# Designing a minibinder against a DUF4440 domain-containing protein

The target is a DUF4440 domain-containing protein from Acidobacteriaceae.

Target sequence: MRDSQSASPAFELSVDQKGHLRGLEESLLQSAVRKNAAKVAELLAEDFREFGSSGRVFSKAEILAALQSEDTDHNWSLDDFAATQLSESLVLVTYRATRTSDDSPPAQSLRSSLWALRNGRWQMIFHQGTRIPPF

Starting binder sequence: QRRRLLTPRQLRRLIRQARRFLRNLRAAGLSPARFPFYFPQGYLDPDGNFHPTPEEEFRSAEEFFYFDYL

The predicted pose of the binder on its target:
């Protein structure tokens, strides 16, 4: 019984796959990556959509425009990372993100992303953030 | 109870960021926006003009001010 770890291994992420997706999420939080339109464009699918915490809906092109408009004094951290494989080619990622800057209290949000494996490449097809009120 | 407001520095920074976003949308050939950017102290219209709100009508910063995205 101990040698049988999983009844359905086809839908279980490996440690390496989970670490890879966490790394992709973390890279999108880095100011240098966010300002690099080519790198972001590689990570977002052409059909990408985001429901932003403000109620705005963003396409891939609109996200690229928004990222280019940012100040670079923000720091992000990520915790409570979870990844759930929904199919062989689709993973749900969830986490809590914390943004800090010099002149504001930390802002937190719960985040979800759908990552799809297409043509041998993981790309984000959907993202949504929900703000956590300050306490 | 007191609402949290953006400081003048925070407001100026967010307005500058919103104006850059509008310019970037136009440079990419995209429609600038369907709705204003709302801040506690006023709103920025899709043309980039800021419209102050009277102080007694200020809204909380916690509710509606972010370019919150990816």
């Amino acid at each position: 019984m101990r040698d049988s770890q999983s009844a359905s291994p086809a839908f279980e992420l490996s440690v390496d796959q989970k670490g890879h997706l966490r790394g992709l999420e973390e890279s999108l939080l880095q100011s240098a990556v966010r300002k690099n339109a080519a790198k972001v464009a590689e990570l977002l699918a052409e059909d990408f959509r985001e429901f932003g915490s403000s109620g705005r809906v963003f396409s891939k092109a609109e996200i690229l425009a928004a990222l280019q408009s940012e100040d670079t004094d923000h720091n992000w951290s990520l915790d409570d990372f979870a990844a759930t494989q929904l199919s062989e080619s689709l993973v749900l990622v969830t986490y809590r993100a914390t943004r800090t800057s010099d002149d504001s209290p930390p802002a937190q949000s719960l985040r979800s992303s759908l990552w799809a494996l297409r043509n041998g490449r993981w790309q984000m097809i959907f993202h949504q953030g929900t703000r956590i009120p300050p306490f | 109870q007191r609402r949290r407001l953006l400081t003048p520095r925070q407001l100026r920074r967010l307005i500058r960021q919103a104006r850059r976003f509008l310019r970037n949308l136009r440079a990419a050939g995209l429609s600038p926006a369907r709705f204003p950017f709302y801040f506690p102290q006023g709103y920025l219209d899709p043309d980039g003009n800021f419209h102050p709100t009277p102080e007694e009508e200020f809204r909380s910063a916690e509710e509606f001010f972010y370019f919150d995205y990816l």

All structures and outcomes here are computational predictions, and none has been tested by experiment.

## Helix 1 and the binder's loops

The first mutant, R23E + Q41E, is predicted to be strongly deleterious. It cannot be placed reliably on the target. Neither R23 in helix 1 nor Q41 in a loop makes a steady target contact, so the contacts do not explain the result.

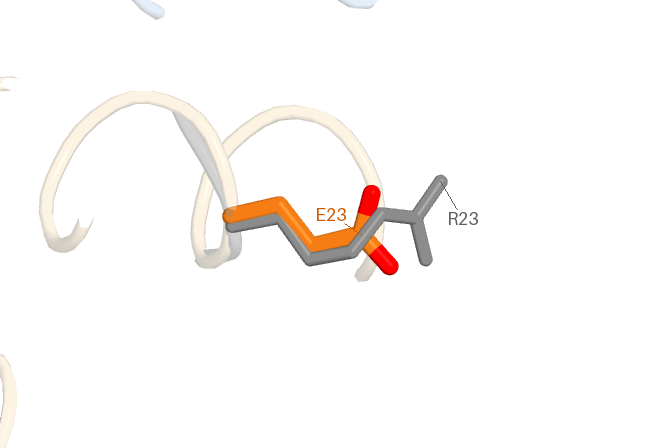
R23E overlaid on the earlier pose, with no target residue near enough to draw; close-ups show old side chains in gray, new ones in orange and target residues in blue. These views use one predicted model apiece and draw its polar contacts as dashes; some don't hold up in repeat predictions, and the text doesn't count them.

R20D + L25Q, both in helix 1, brings a large predicted loss and no dependable binding mode. In the starting design, R20 forms a salt bridge with target D71 and both packs against target S69 and hydrogen-bonds to its backbone, while L25 rests on target E62. Aspartate may repel D71, and glutamine gives up a nonpolar surface, so either could contribute.

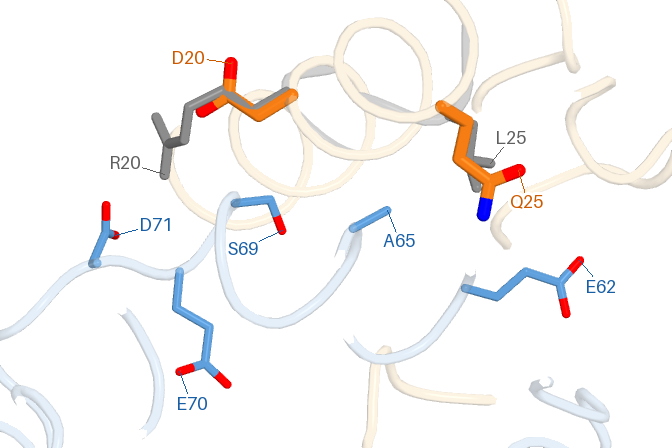
R20D + L25Q overlaid on the earlier pose, with target E62, A65, S69, E70 and D71.

With L25M + D68K, the modelled interface deteriorates sharply, leaving the binder's placement uncertain. Methionine is a mild substitute for leucine. The charge reversal is the likelier culprit, since D68, in the C-terminal loop, lies against target S53 and pairs with target R111.

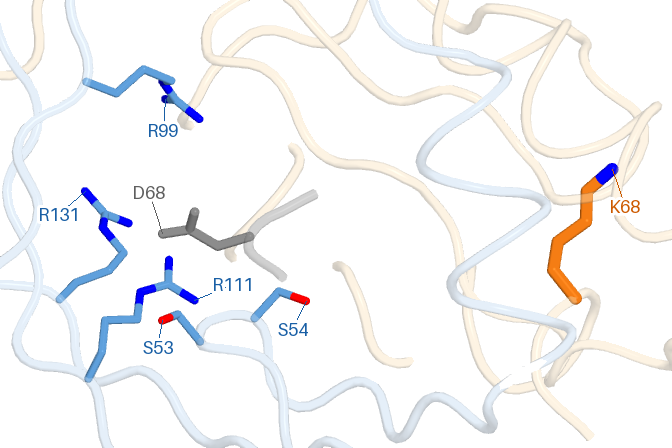
D68K overlaid on the earlier pose, with target S53, S54, R99, R111 and R131.

Y66E + Y69D is predicted to diminish binding greatly, and no convincing complex emerges. Y66 touches target R131 and makes a backbone hydrogen bond with target S54. Y69 nestles among target F58, I63, A66, L67 and E70, with hydrogen bonds to E70 and, through the backbone, R111. A small acid probably suits that largely nonpolar pocket poorly.

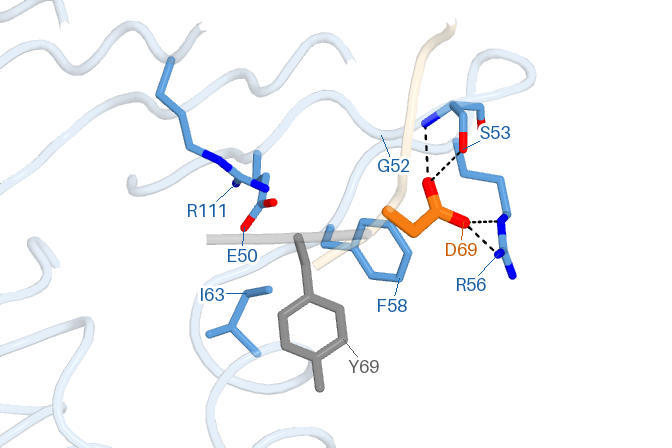
Y69D with target residues including E50, F58, I63 and R111.

R20Y + E63A is another large predicted loss without a reliable pose. Binder E63 only grazes target R131, which directs suspicion to position 20, where tyrosine cannot form the salt bridge with target D71.

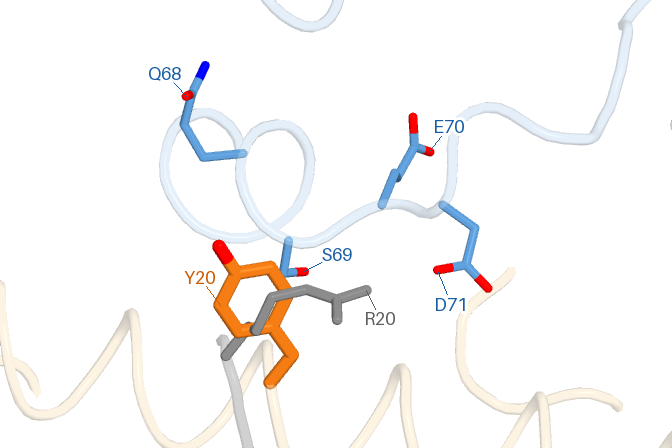
R20Y with target Q68, S69, E70 and D71.

## The loop around position 66

A61R + Y66P is predicted to be neutral, so the starting design remains the best design so far. Binder position 61 stays clear of the target, and P66 loses the tyrosine's contacts with target S54 and R131. Binder D68 also parts from target R111. New contacts may compensate: binder R34 reaches target E62 and the backbone of V57, and binder F35 meets target F58.

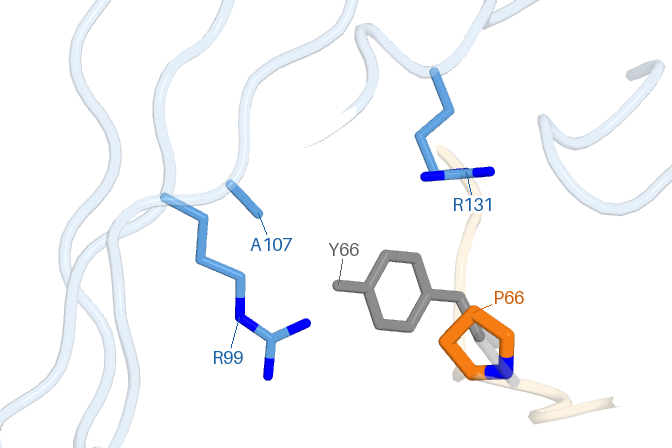
Y66P with target R99, A107 and R131.

E62W + Y66F likewise leaves the modelled interface about as good as before. Neither new side chain holds a steady contact. Binder R34 and F35 again engage target E62 and F58, while binder F37 leaves target R56 and D68 leaves target R111. Y66 thus appears dispensable, which points to Y69D as the main problem in Y66E + Y69D.

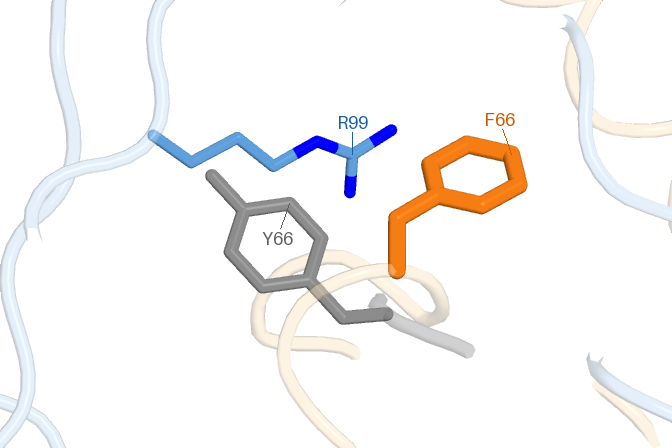
Y66F near target R99, with the old binder overlaid on the new pose.

## The middle of helix 1

R20N + A33I is predicted to be deleterious. N20 still touches target S69 but loses the hydrogen bond to it and the salt bridge with target D71, which binder R16 takes up. Loop position 33 merely brushes target R56 either way. Every replacement of R20 has fared worse, suggesting that its length and charge matter, although each came with a second edit.

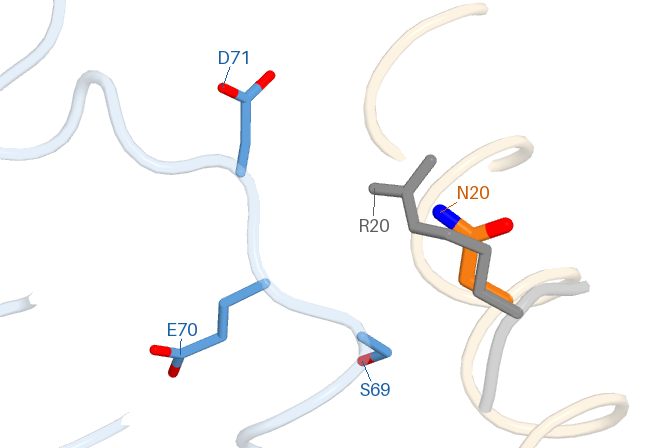
R20N with target S69, E70 and D71.

The single edit F21W gives a predicted loss. Tryptophan keeps the phenylalanine's packing against target F58, A65 and A66 and adds S69, while binder R34 gains a salt bridge with target E62. These contacts do not explain the decline, though the larger ring may fit less comfortably against the target helix.

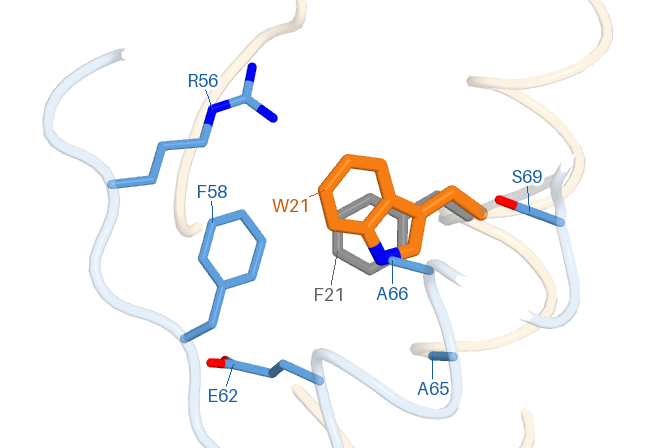
F21W with target residues including F58, A65, A66 and S69.

## The pocket around position 69

Y69K is predicted to be strongly deleterious, and the binder no longer finds a credible pose. This edit isolates the position. A flexible, charged lysine presumably cannot replace a flat ring against target F58, I63, A66 and L67, even with acidic E70 nearby.

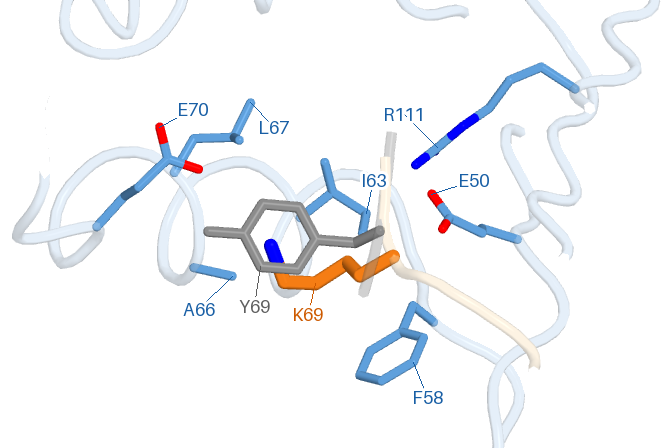
Y69K with target residues including F58, I63, A66, L67 and E70.

Y69W is predicted to boost binding and becomes the best design so far, so subsequent mutants carry it. W69 keeps the packing against target F58, I63 and A66 and the hydrogen bond to E70, but gives up L67 and R111. Binder D68 loses R111 too. Binder R34 and F35 gain the same contacts seen in the neutral A61R + Y66P mutant, so these are unlikely to be the whole explanation. The indole may simply fill the pocket better while still donating a hydrogen bond.

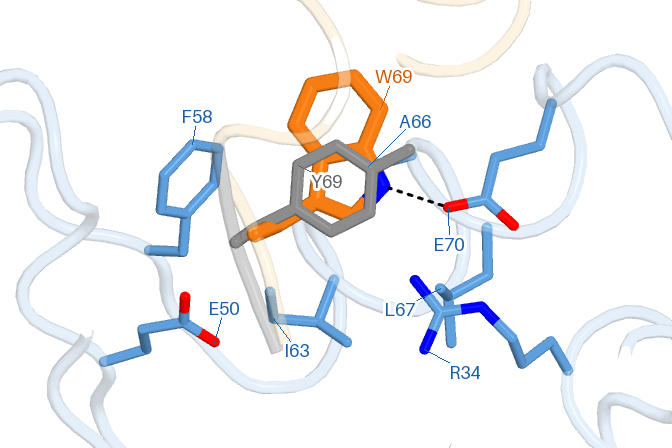
Y69W with target residues including F58, I63, A66, L67 and E70.

## Helix 1 and the loop that follows it

With Q10A, the modelled interface deteriorates. Alanine still touches target D103 but has no amide to hydrogen-bond to its backbone, a plausible cause of the loss. Farther away, binder F65 gains contact with target S53, while binder D68 loses its backbone hydrogen bond to that serine.

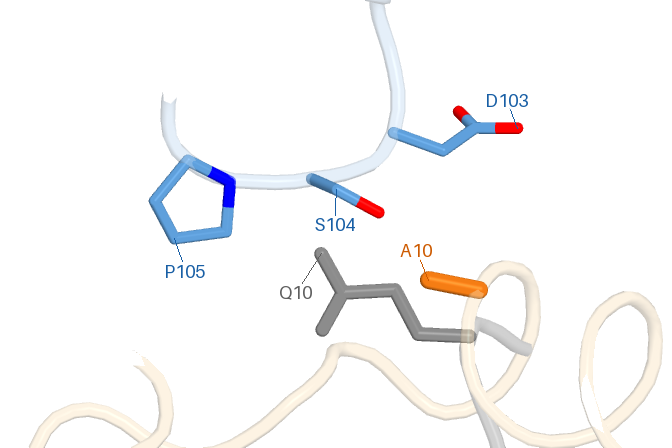
Q10A with target D103, S104 and P105.

L30W produces a large predicted loss. In the best design so far, this loop leucine lies against target A61 and E62, whereas tryptophan retains only A61. The backbone bond between binder D68 and target S53 also disappears, hinting that the bulky ring shifts how the binder sits.

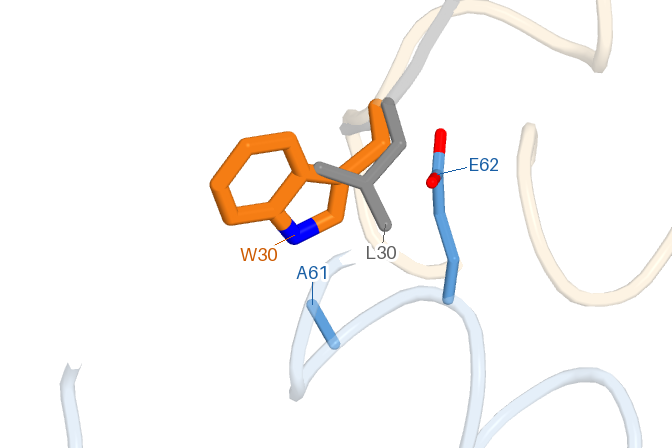
L30W with target A61 and E62.

Q17S is predicted to diminish binding severely. Q17 extends from helix 1 to lie along target E70 and hydrogen-bond to the backbone of D71. Serine bonds to the backbone of target S69 instead, and binder F67 picks up target A107. Serine is polar too, so the missing property is probably reach.

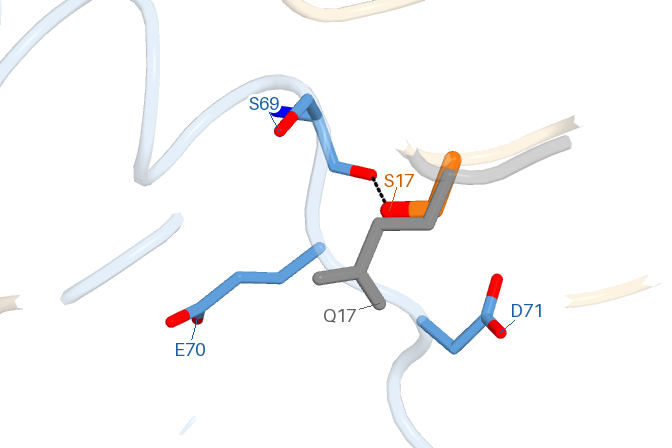
Q17S with target S69, E70 and D71.

R4N + F21L is predicted to be highly deleterious. Position 4 has no steady target contact before or after, and L21 touches target A65 and A66 as F21 did. However, binder W69 loses target I63, and D68 loses its backbone bond to target S53. Given the F21W result, phenylalanine may be the size that best seats the neighboring loop, though R4N cannot be excluded as a cause.

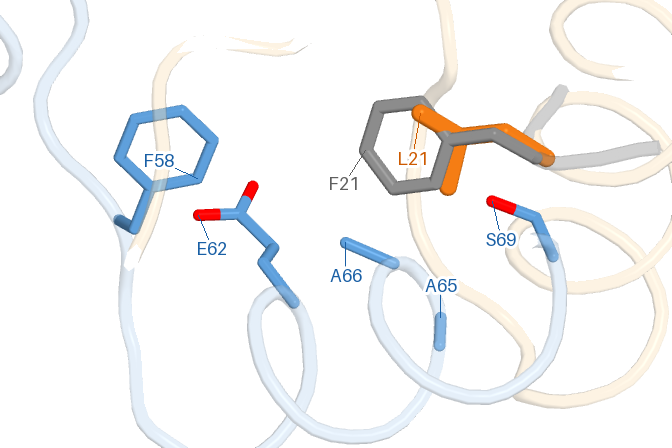
F21L with target F58, E62, A65, A66 and S69.

For Q10N + F35Y, the outcome is a predicted loss. N10 preserves both contacts with target D103. Y35 stays on target R56 and adds a backbone hydrogen bond there, but loses the phenylalanine's packing against target F58 and E62. Binder R34 also lets go of target V57 and E62, and binder R13 approaches the like-charged target R99. Either edit could be responsible.

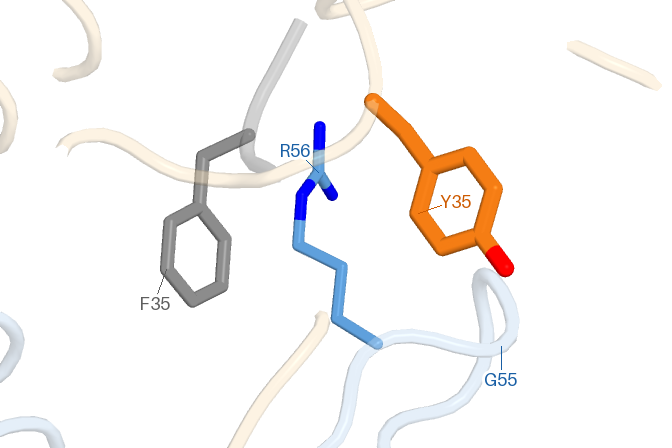
F35Y with target G55 and R56, with the old binder overlaid on the new pose.

R13I + R34Y makes the modelled interface deteriorate drastically, with no trustworthy pose remaining. R13 forms salt bridges with target D71, D73 and D103, and R34 pairs with target E62 and hydrogen-bonds to the backbone of V57. Losing both positive charges probably weakens the hold on two acidic sites, but their shares cannot be separated.

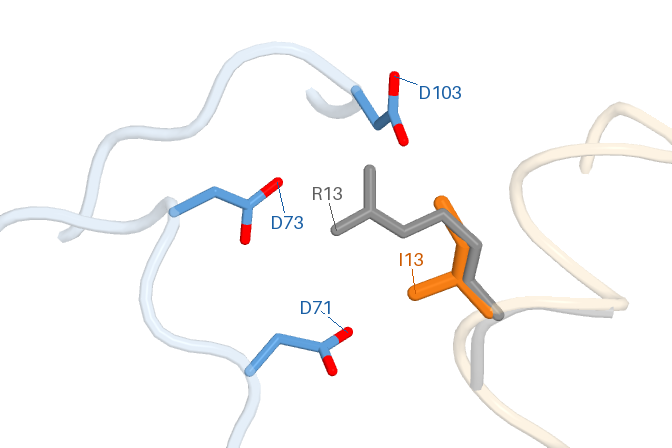
R13I overlaid on the earlier pose, with target D71, D73 and D103.

## Loop positions 32 and 62

P32T + E62D is predicted to be beneficial, and both edits are kept. Position 32 makes no steady target contact as either residue. Binder D62 retains the glutamate's backbone hydrogen bond with target R131 and adds packing against target P134. Binder F65 gains target S53 and S109, while L30 loses target E62. The shorter acid may settle the C-terminal loop, or removing proline may relax the other loop, but neither edit is tested alone.

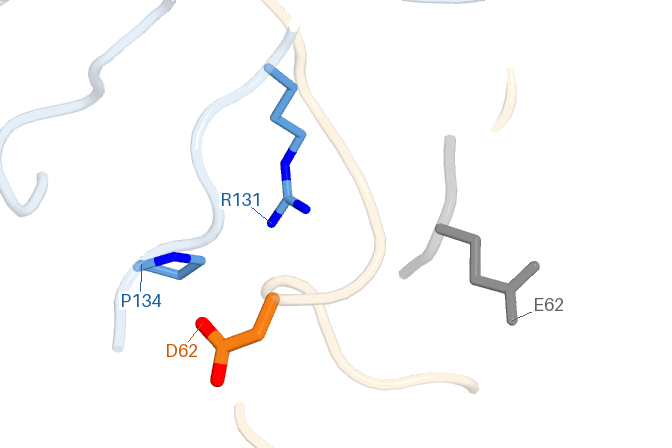
E62D with target R131 and P134, with the old binder overlaid on the new pose.

## What the target wants

The best design overall carries P32T + E62D + Y69W. Its interface is modelled with confidence and represents a large predicted gain over the start.

Final binder sequence: QRRRLLTPRQLRRLIRQARRFLRNLRAAGLSTARFPFYFPQGYLDPDGNFHPTPEEEFRSADEFFYFDWL

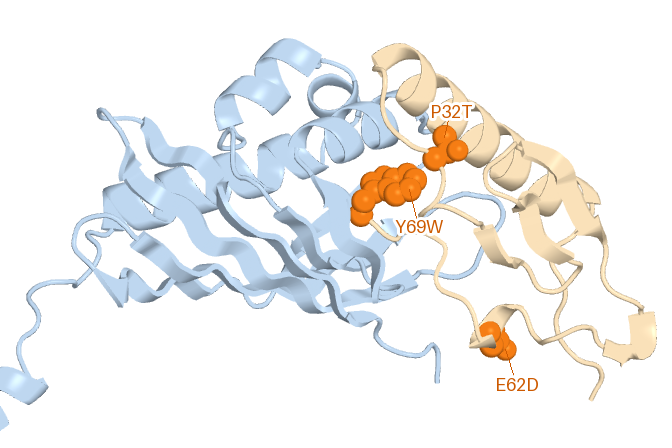
The final complex, with the target in pale blue, the binder in pale orange and side chains that differ from the start as orange spheres.

The predictions favor an aromatic residue at binder position 69, with tryptophan the best of those tried, against target F58, I63 and A66 and within hydrogen-bonding reach of E70. Around this pocket they favor phenylalanine at 21, leucine at 30 and, less certainly, phenylalanine at 35. Binder L70 lies against target I63, M124 and H127, but is never varied.

The target's acidic stretches appear to want long, polar side chains: glutamine at binder positions 10 and 17 for the backbones of target D103 and D71, and arginine at 13, 20 and 34 for target D71, D73 and E62. Aspartate suits binder position 68, which in the final model engages target S53, S54 and R56. The evidence for these charged residues, and for T32 and D62, comes only from paired edits.

Binder positions 61 and 66 seem tolerant. The predictions argue against a charge at 69, extra bulk at 21 or 30, alanine at 10, serine at 17, and removing or reversing the charges that complement the target.